# Mutating a minibinder against a PadR-domain protein

The target is a transcription regulator PadR N-terminal domain-containing protein from Bacteroidota.

Target sequence: MKKYQLGEFEEVVLLTICILNNDAYSIAIKDEIESRLARTVSMGALHTALVRLEDKGYLKSFAGESTEERAGRPKRYFKITSLGKKAMQHAKSTRDELWQAIPQTVWQANLATN

Starting binder: MENLSREERRKLKHMLELEFFELIRDYLYSVKKEQAENGGKDTPEFMRKYSAGMQAFADFDELMKKLFGNQ

Backbone model:
């Protein structure tokens, strides 16, 4: 169980990479998170998370094709690994299990106590 | 800094994000590659270089905020 260490922001980043699929480079990832979640993301925080996710083996990266806009330096794209998929699925399963355990009375507290 | 238009500032911000954050990551990639070639050890030299690269993300974030966020 402790093998799958995945922080909240790291999970958001992994999910966003999956959503972007073949287009997951840093600026696209940042823009997608901010658009979907109305959440401010700094490029530094994003790159820190990307490095940590790669260190954990949840991501791998590869260089795309060069463009003249980058003086010959290609964009770096990210893809989730098999291990990253397992970590993400485990996080979802754990959260779903907790959600299912919430007594219905929590959502109806105003009716029960009056 | 010059009196840039809002559109000129947006273009400059985008260009810096494409170049400088990626350059830091390329540096960290090279540091990790060197580590792998040396048996994957966490030598003091590797740790120092890795920490410098990770700190550079935070430092450049702060610079970008001064240039484009809070100013």
């Amino acid at each position: 169980m402790k093998k799958y260490q995945l922080g909240e922001f790291e999970e958001v980043v992994l999910l966003t990479i999956c959503i972007l699929n073949n287009d997951a480079y840093s600026i696209a990832i940042k823009d997608e998170i901010e658009s979907r979640l109305a959440r401010t993301v700094s490029m530094g925080a994003l790159h820190t998370a990307l490095v940590r996710l790669e260190d954990k083996g949840y991501l791998k990266s590869f260089a795309g094709e060069s463009t003249e806009e980058r003086a010959g330096r290609p964009k770096r794209y990210f893809k989730i690994t098999s291990l990253g998929k397992k970590a993400m699925q485990h996080a979802k399963s754990t959260r779903d299990e907790l959600w299912q355990a919430i007594p219905q009375t929590v959502w109806q507290a105003n009716l029960a106590t009056n | 800094m010059e009196n840039l238009s809002r559109e000129e500032r947006r273009k400059l911000k985008h260009m810096l994000e494409l170049e400088f954050f990626e350059l830091i990551r390329d540096y960290l990639y090279s540091v990790k590659k060197e580590q792998a070639e040396n048996g994957g050890k966490d030598t003091p030299e590797f740790m120092r270089k890795y920490s410098a690269g990770m700190q550079a993300f935070a430092d450049f974030d702060e610079l970008m905020k001064k240039l484009f966020g809070n100013q």

All structures and binding effects here are computed predictions, not experimental findings.

## Step 1: Glu19→Asp + Ala58→Lys

Problem: Binder Glu19 (helix 1) forms a salt bridge and backbone hydrogen bond with target Arg73; Ala58 (helix 2) has no lasting contact. How would Glu19→Asp + Ala58→Lys change engagement?

Solution: Predicted engagement strengthens, and both mutations enter the working design. Asp19 pairs with target Arg70, while Lys58 finds no partner. The new pairing may help, but neither mutation is tested alone.

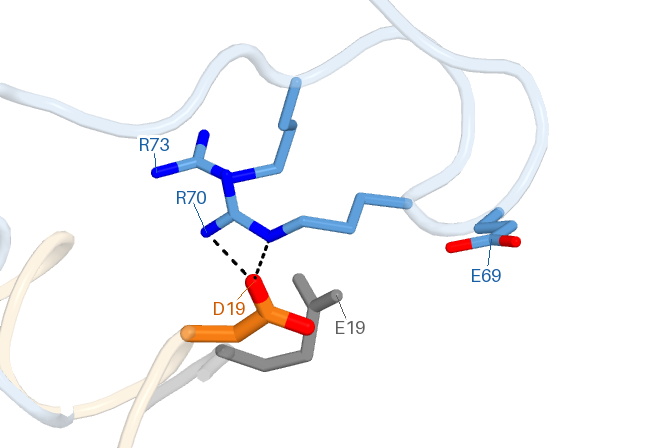
Glu19→Asp near target Glu69, Arg70 and Arg73, with the old side chain gray, the new orange and target residues blue. Dashes in these pictures mark polar contacts in a single prediction; the description keeps to bonds found in a majority of the models.

## Step 2: Met54→Asp

Problem: Binder Met54 (helix 2) rests against target Thr48, Val51 and Arg52. Is the Met54→Asp variant a stronger binder?

Solution: No, it is predicted to bind about as well, so Met54 stays. Aspartate loses those contacts, suggesting they are dispensable.

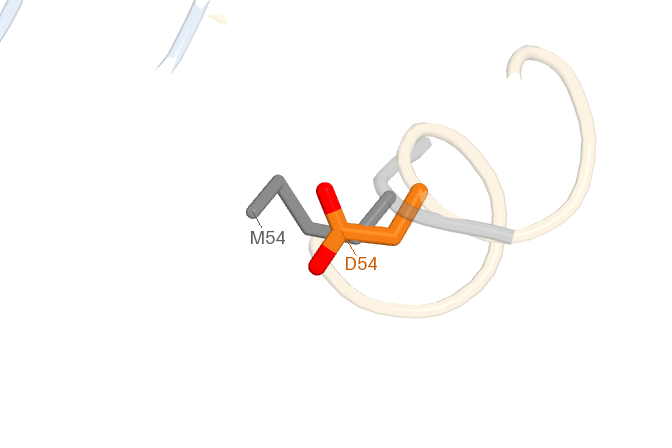
Met54→Asp, with the old binder overlaid on the new pose and no target residue close enough to draw.

## Step 3: Leu18→Tyr + Tyr50→Asn

Problem: Binder Leu18 (helix 1) touches target Tyr25, Ile27, Arg70 and Lys75; Tyr50 (helix 2) touches target Val51 and hydrogen-bonds to Asp55. With Leu18→Tyr + Tyr50→Asn, would the complex be more or less stable?

Solution: Less stable, as modelled. Tyr18 hydrogen-bonds to the target's Arg76 backbone, but Asn50 loses contact, which may outweigh that gain.

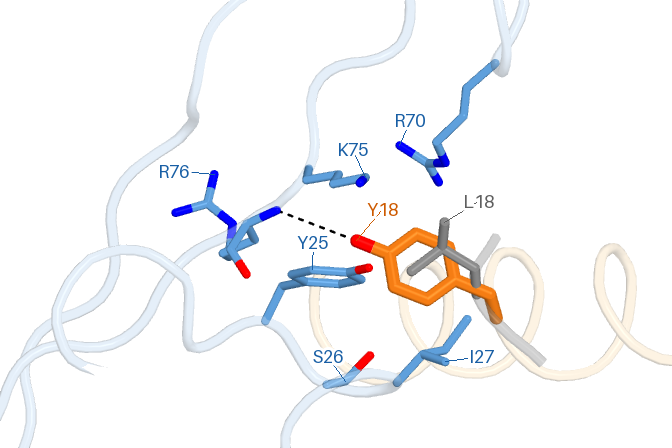
Leu18→Tyr among target Tyr25, Ile27, Arg70 and Arg76.

## Step 4: His14→Arg

Problem: Binder His14 (helix 1) leans on target Ile27. Does His14→Arg help or hurt?

Solution: Neither, by prediction, so His14 stays. Arginine still touches target Ile27 and pairs with Asp31, but repulsion from nearby Lys30 may cancel the benefit.

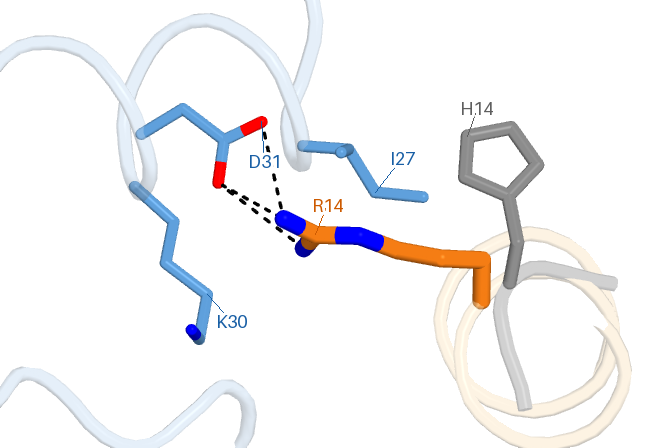
His14→Arg beside target Ile27, Lys30 and Asp31.

## Step 5: Phe21→Leu + Asp61→Pro

Problem: Binder Phe21 (helix 1) covers target Met43, Gly44 and His47; Asp61 (helix 2) hydrogen-bonds to target Ser42 and the Gly44 backbone. Does Phe21→Leu + Asp61→Pro make a weaker binder?

Solution: Yes, far weaker in prediction, with no reliable placement on the target. Leucine offers less packing surface, while proline removes the carboxylate and may bend the helix.

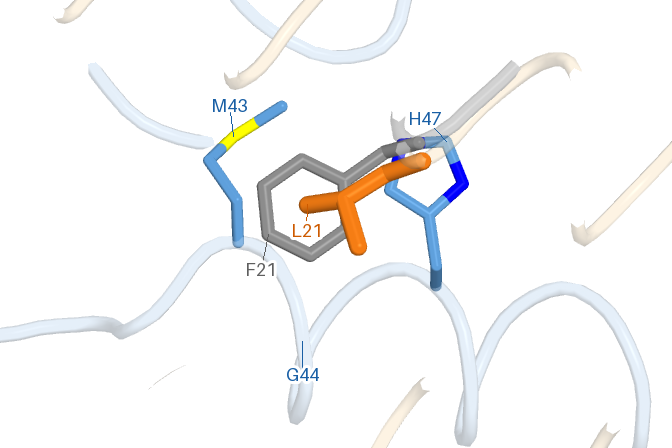
Phe21→Leu against target Met43, Gly44 and His47.

## Step 6: Leu18→Trp + Phe57→Leu

Problem: Binder Leu18 occupies the patch around target Ile27; Phe57 (helix 2) spans target Gly44, His47, Thr48 and Val51. What would you anticipate from Leu18→Trp + Phe57→Leu?

Solution: A large decline in predicted binding. Trp18 keeps the same partners, but Leu57 reaches only target His47. Lost aromatic packing is a plausible cause, though tryptophan's bulk could contribute.

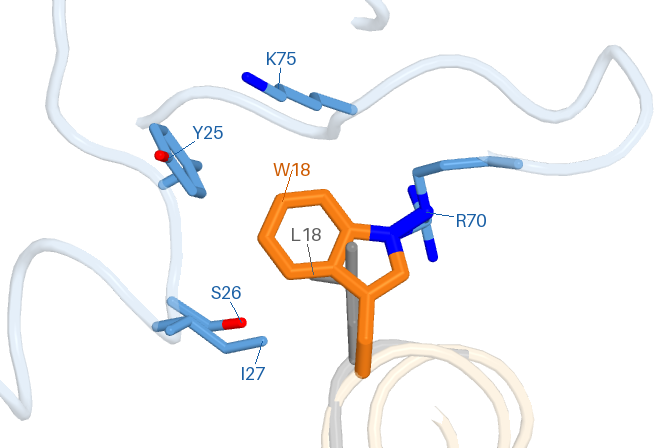
Leu18→Trp among target Tyr25, Ile27, Arg70 and Lys75.

## Step 7: Tyr29→Arg

Problem: Binder Tyr29 (helix 1) has no consistent partner. How would Tyr29→Arg change engagement?

Solution: Computed engagement is essentially unchanged, so Tyr29 stays. Arginine touches target Glu54 and pairs with Asp55, but binder Lys32 loses its own bridge to that aspartate, probably an even trade.

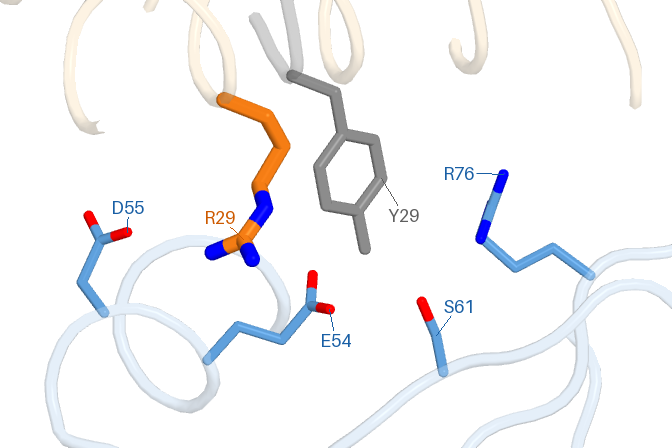
Tyr29→Arg near target Glu54, Asp55, Ser61 and Arg76.

## Step 8: Phe21→Arg + Tyr29→Ile

Problem: Binder Phe21 lies on target Met43, Gly44 and His47, while binder Tyr29 is unengaged. Would Phe21→Arg + Tyr29→Ile leave the complex more or less stable?

Solution: Much less stable in the model, with no dependable bound arrangement. Putting a charge in the ring's packing site is the likelier cause, though the mutations are not separated.

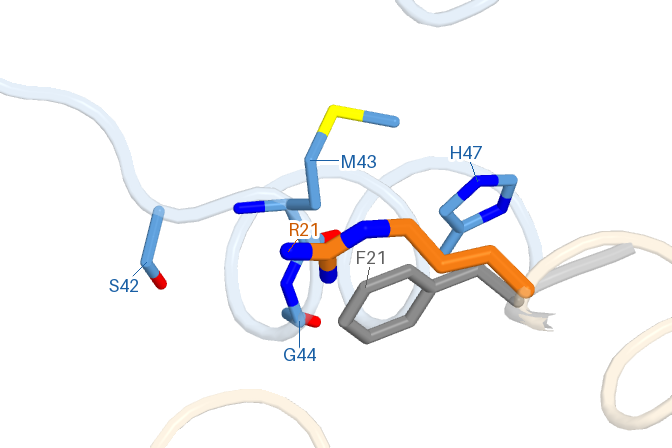
Phe21→Arg, overlaid on the earlier design's pose, near target Met43, Gly44 and His47.

## Step 9: Leu23→Trp + Tyr50→Met

Problem: Binder Leu23 (helix 1) touches target Arg73; Tyr50 engages target Val51 and Asp55. Does Leu23→Trp + Tyr50→Met help or hurt?

Solution: It hurts predicted binding badly, leaving the binder's position uncertain. Methionine lacks tyrosine's hydroxyl, and tryptophan may crowd the target loop.

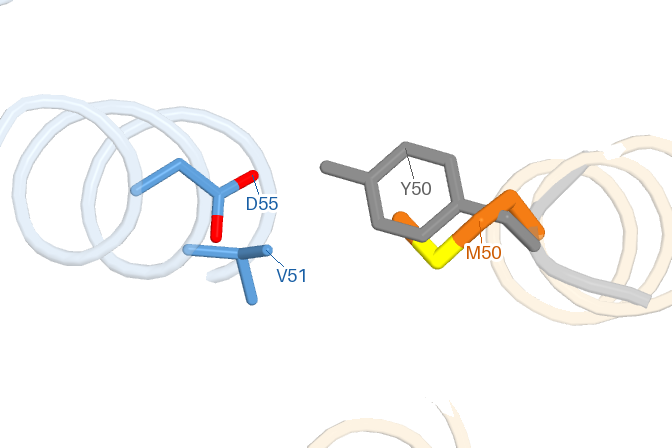
Tyr50→Met, overlaid on the earlier design's pose, beside target Val51 and Asp55.

## Step 10: Tyr50→Leu

Problem: Binder Tyr50 touches target Val51 and hydrogen-bonds to Asp55. Does Tyr50→Leu weaken the binder?

Solution: Yes, it is predicted to be weaker. Leucine keeps neither contact, as with asparagine earlier, suggesting that tyrosine's reach and hydroxyl matter.

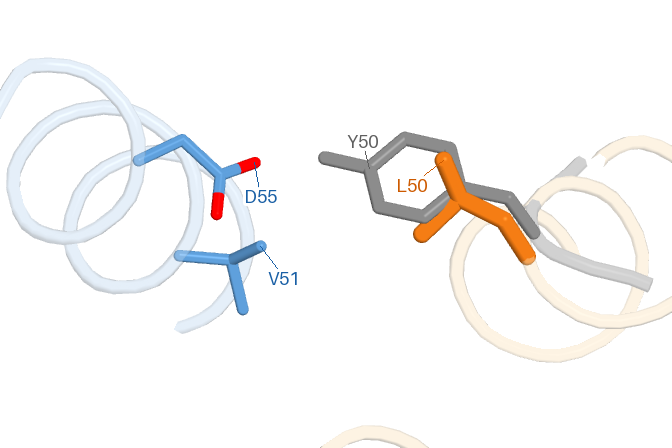
Tyr50→Leu beside target Val51 and Asp55.

## Step 11: Phe21→Thr + Asp61→Thr

Problem: Binder Phe21 and Asp61 both meet the target around Gly44, through packing and hydrogen bonds respectively. What would you expect from Phe21→Thr + Asp61→Thr?

Solution: A steep decline in computed binding, without a trustworthy docking position. Threonine is short, uncharged and poorly suited to helices, so either mutation could be responsible.

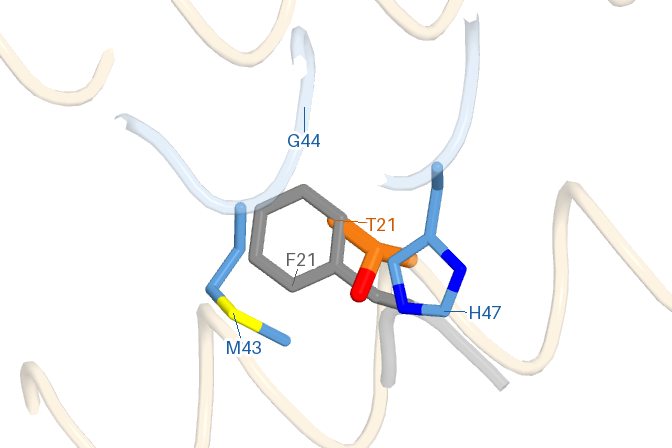
Phe21→Thr against target Met43, Gly44 and His47.

## Step 12: Glu17→Leu + Phe21→Lys

Problem: Binder Glu17 (helix 1) touches target Ile27 and Met43; Phe21 covers target Met43, Gly44 and His47. How would Glu17→Leu + Phe21→Lys change engagement?

Solution: Predicted engagement weakens sharply, and no clear binding mode emerges. Every Phe21 replacement shares this fate, which implicates the ring, although each comes with a second mutation.

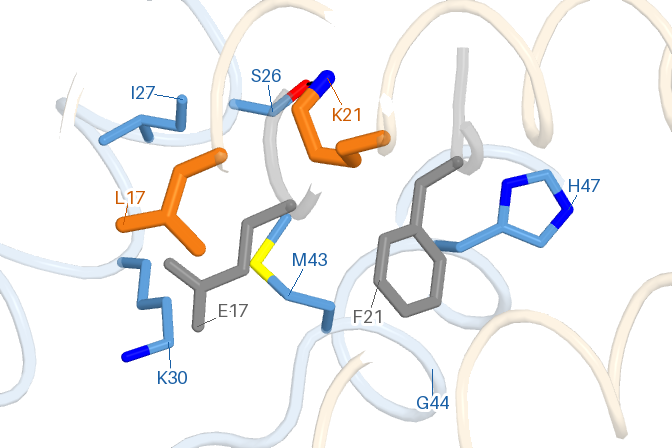
Glu17→Leu + Phe21→Lys near target Ile27, Lys30, Met43 and His47.

## Step 13: Leu18→Thr + Phe57→Thr

Problem: Binder Leu18 fills the patch around target Ile27; Phe57 lies along the target helix from Gly44 to Val51. Is the Leu18→Thr + Phe57→Thr variant stronger?

Solution: No, it is modelled as weaker. Thr18 only grazes target Ile27, and Thr57 retains just target Gly44. Both probably offer too little nonpolar surface.

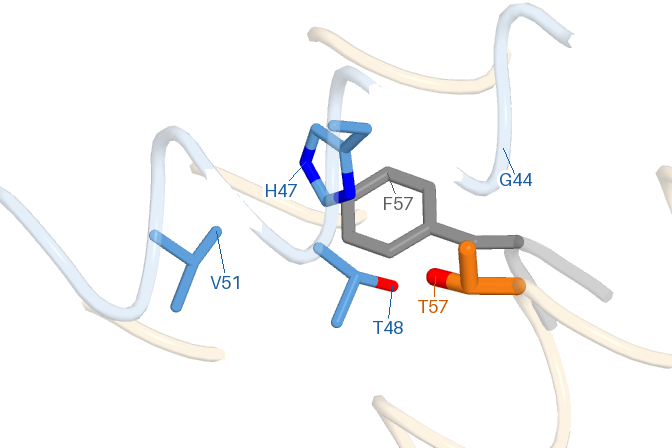
Phe57→Thr facing target Gly44, His47, Thr48 and Val51.

## Step 14: Asp61→Thr

Problem: Binder Asp61 hydrogen-bonds to target Ser42 and the Gly44 backbone. With Asp61→Thr alone, would the complex be more or less stable?

Solution: Far less stable by prediction, and the binder cannot be placed reliably. Aspartate probably caps the start of the target helix, where exposed backbone NH groups favor a negative charge that threonine and proline lack.

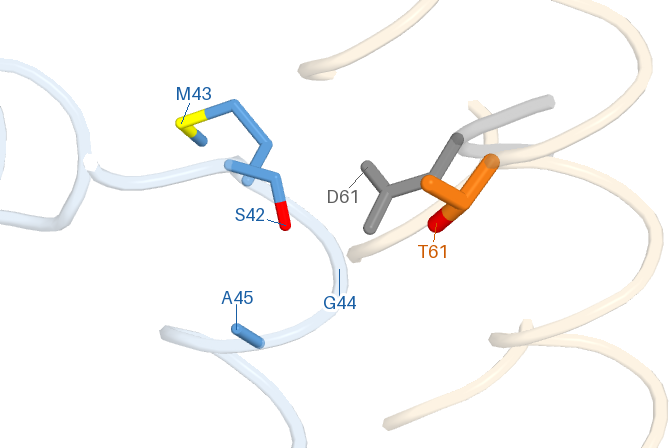
Asp61→Thr by target Ser42, Met43, Gly44 and Ala45.

## Step 15: Arg25→Ser

Problem: Binder Arg25 (helix 1) touches target His47 and Phe78 and pairs with Glu54, close to the target's positive Arg76. Does Arg25→Ser help or hurt?

Solution: It helps predicted binding and joins the working design. Ser25 hydrogen-bonds to target His47, the binder shifts, and its His14 gains a hydrogen bond to target Tyr25. Less bulk and repulsion may allow a better fit.

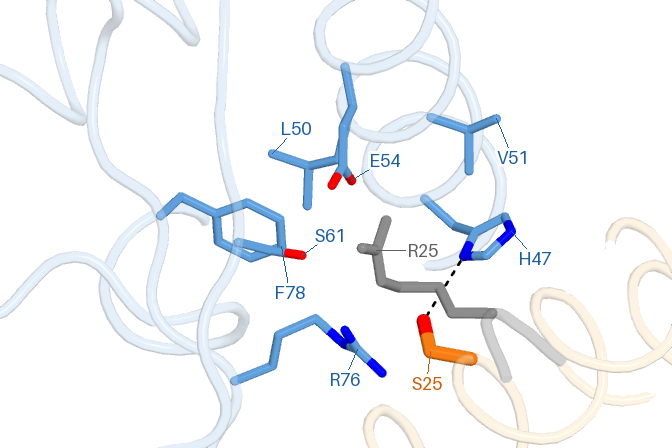
Arg25→Ser among target His47, Glu54, Arg76 and Phe78.

## Step 16: His14→Ile

Problem: Binder His14 now hydrogen-bonds to target Tyr25 and Asp31 and rests against Tyr25 and Ile27. Does His14→Ile make the binder weaker?

Solution: Yes, much weaker in the model. Isoleucine holds no lasting contact, and binder Ser25 loses its bond to target His47. The position seems to need a polar group, which the earlier arginine also supplies.

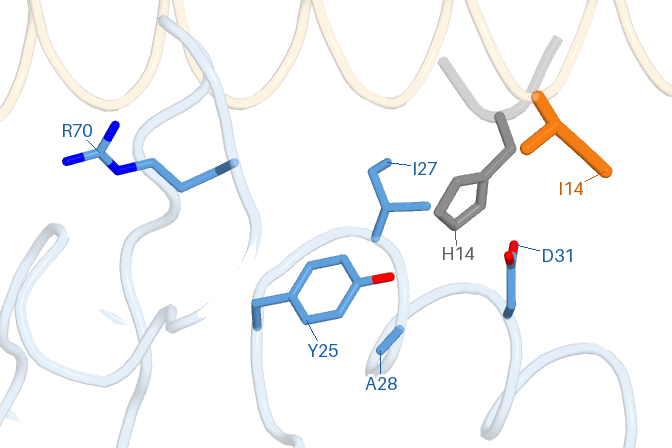
His14→Ile near target Tyr25, Ile27 and Asp31.

## Step 17: Asp19→Glu + Tyr29→Arg

Problem: Binder Asp19 now only brushes target Arg70 and Arg73; Tyr29 touches target His47, Val51 and Arg76 and hydrogen-bonds to Glu54. What would you anticipate from Asp19→Glu + Tyr29→Arg?

Solution: A predicted improvement, and both are kept. The restored, longer Glu19 bridges to target Arg70 and Arg73, while Arg29 pairs with target Glu54 despite nearby Arg76. The shifted pose may explain why these residues fare better than before, but neither can take sole credit.

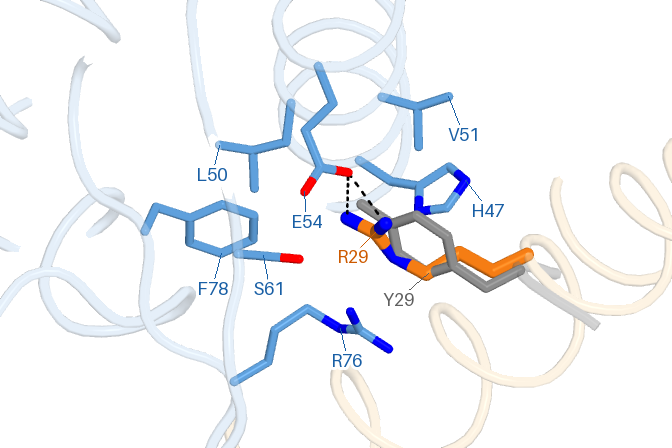
Tyr29→Arg among target His47, Val51, Glu54 and Arg76.

## Step 18: Glu22→Pro

Problem: Binder Glu22 (helix 1) hydrogen-bonds to target Ser26 and the Arg76 backbone. How would Glu22→Pro change engagement?

Solution: Computed engagement weakens greatly. Proline merely touches target His47, the binder shifts, and its His14 loses target Tyr25. Missing hydrogen bonds and helix distortion probably both contribute.

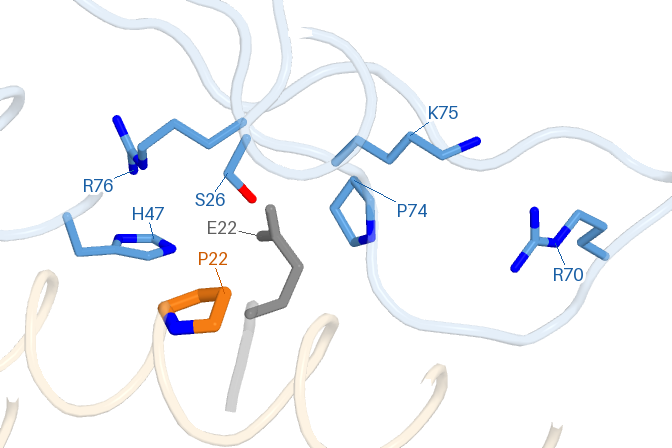
Glu22→Pro near target Ser26, His47 and Arg76.

## What the target wants

The best design comes from step 17. It carries Arg25→Ser + Tyr29→Arg + Ala58→Lys and is predicted to bind far better than the start.

Final sequence: MENLSREERRKLKHMLELEFFELISDYLRSVKKEQAENGGKDTPEFMRKYSAGMQAFKDFDELMKKLFGNQ

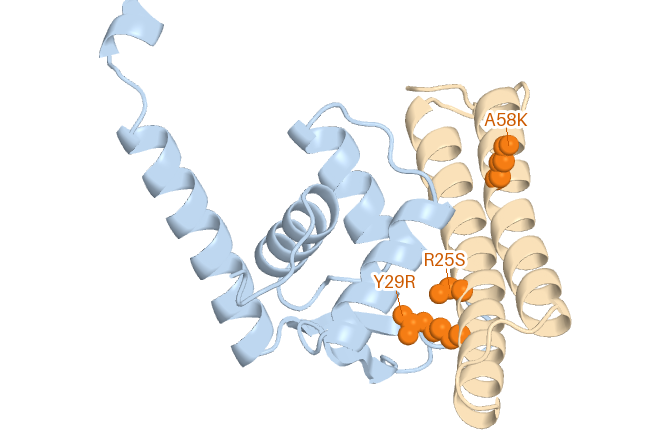
The final complex, with the target pale blue, the binder pale orange and side chains that differ from the start as orange spheres.

The predictions favor aromatic rings at binder positions 21 and 57, against target Met43 and His47, and a sizeable nonpolar residue at 18, against target Ile27. That evidence comes from paired mutations. Single mutations support the binder's hydrogen-bonding residues: His14, Glu22, Asp61 and Tyr50, which ends up bonded to target His47.

The predictions also favor a small polar side chain at binder position 25 and, with that in place, Glu19 together with Arg29, facing opposite charges on the target. Binder position 54 appears tolerant. They argue against shrinking or charging the aromatic core, removing the hydrogen-bonding groups, and putting proline in either interface helix.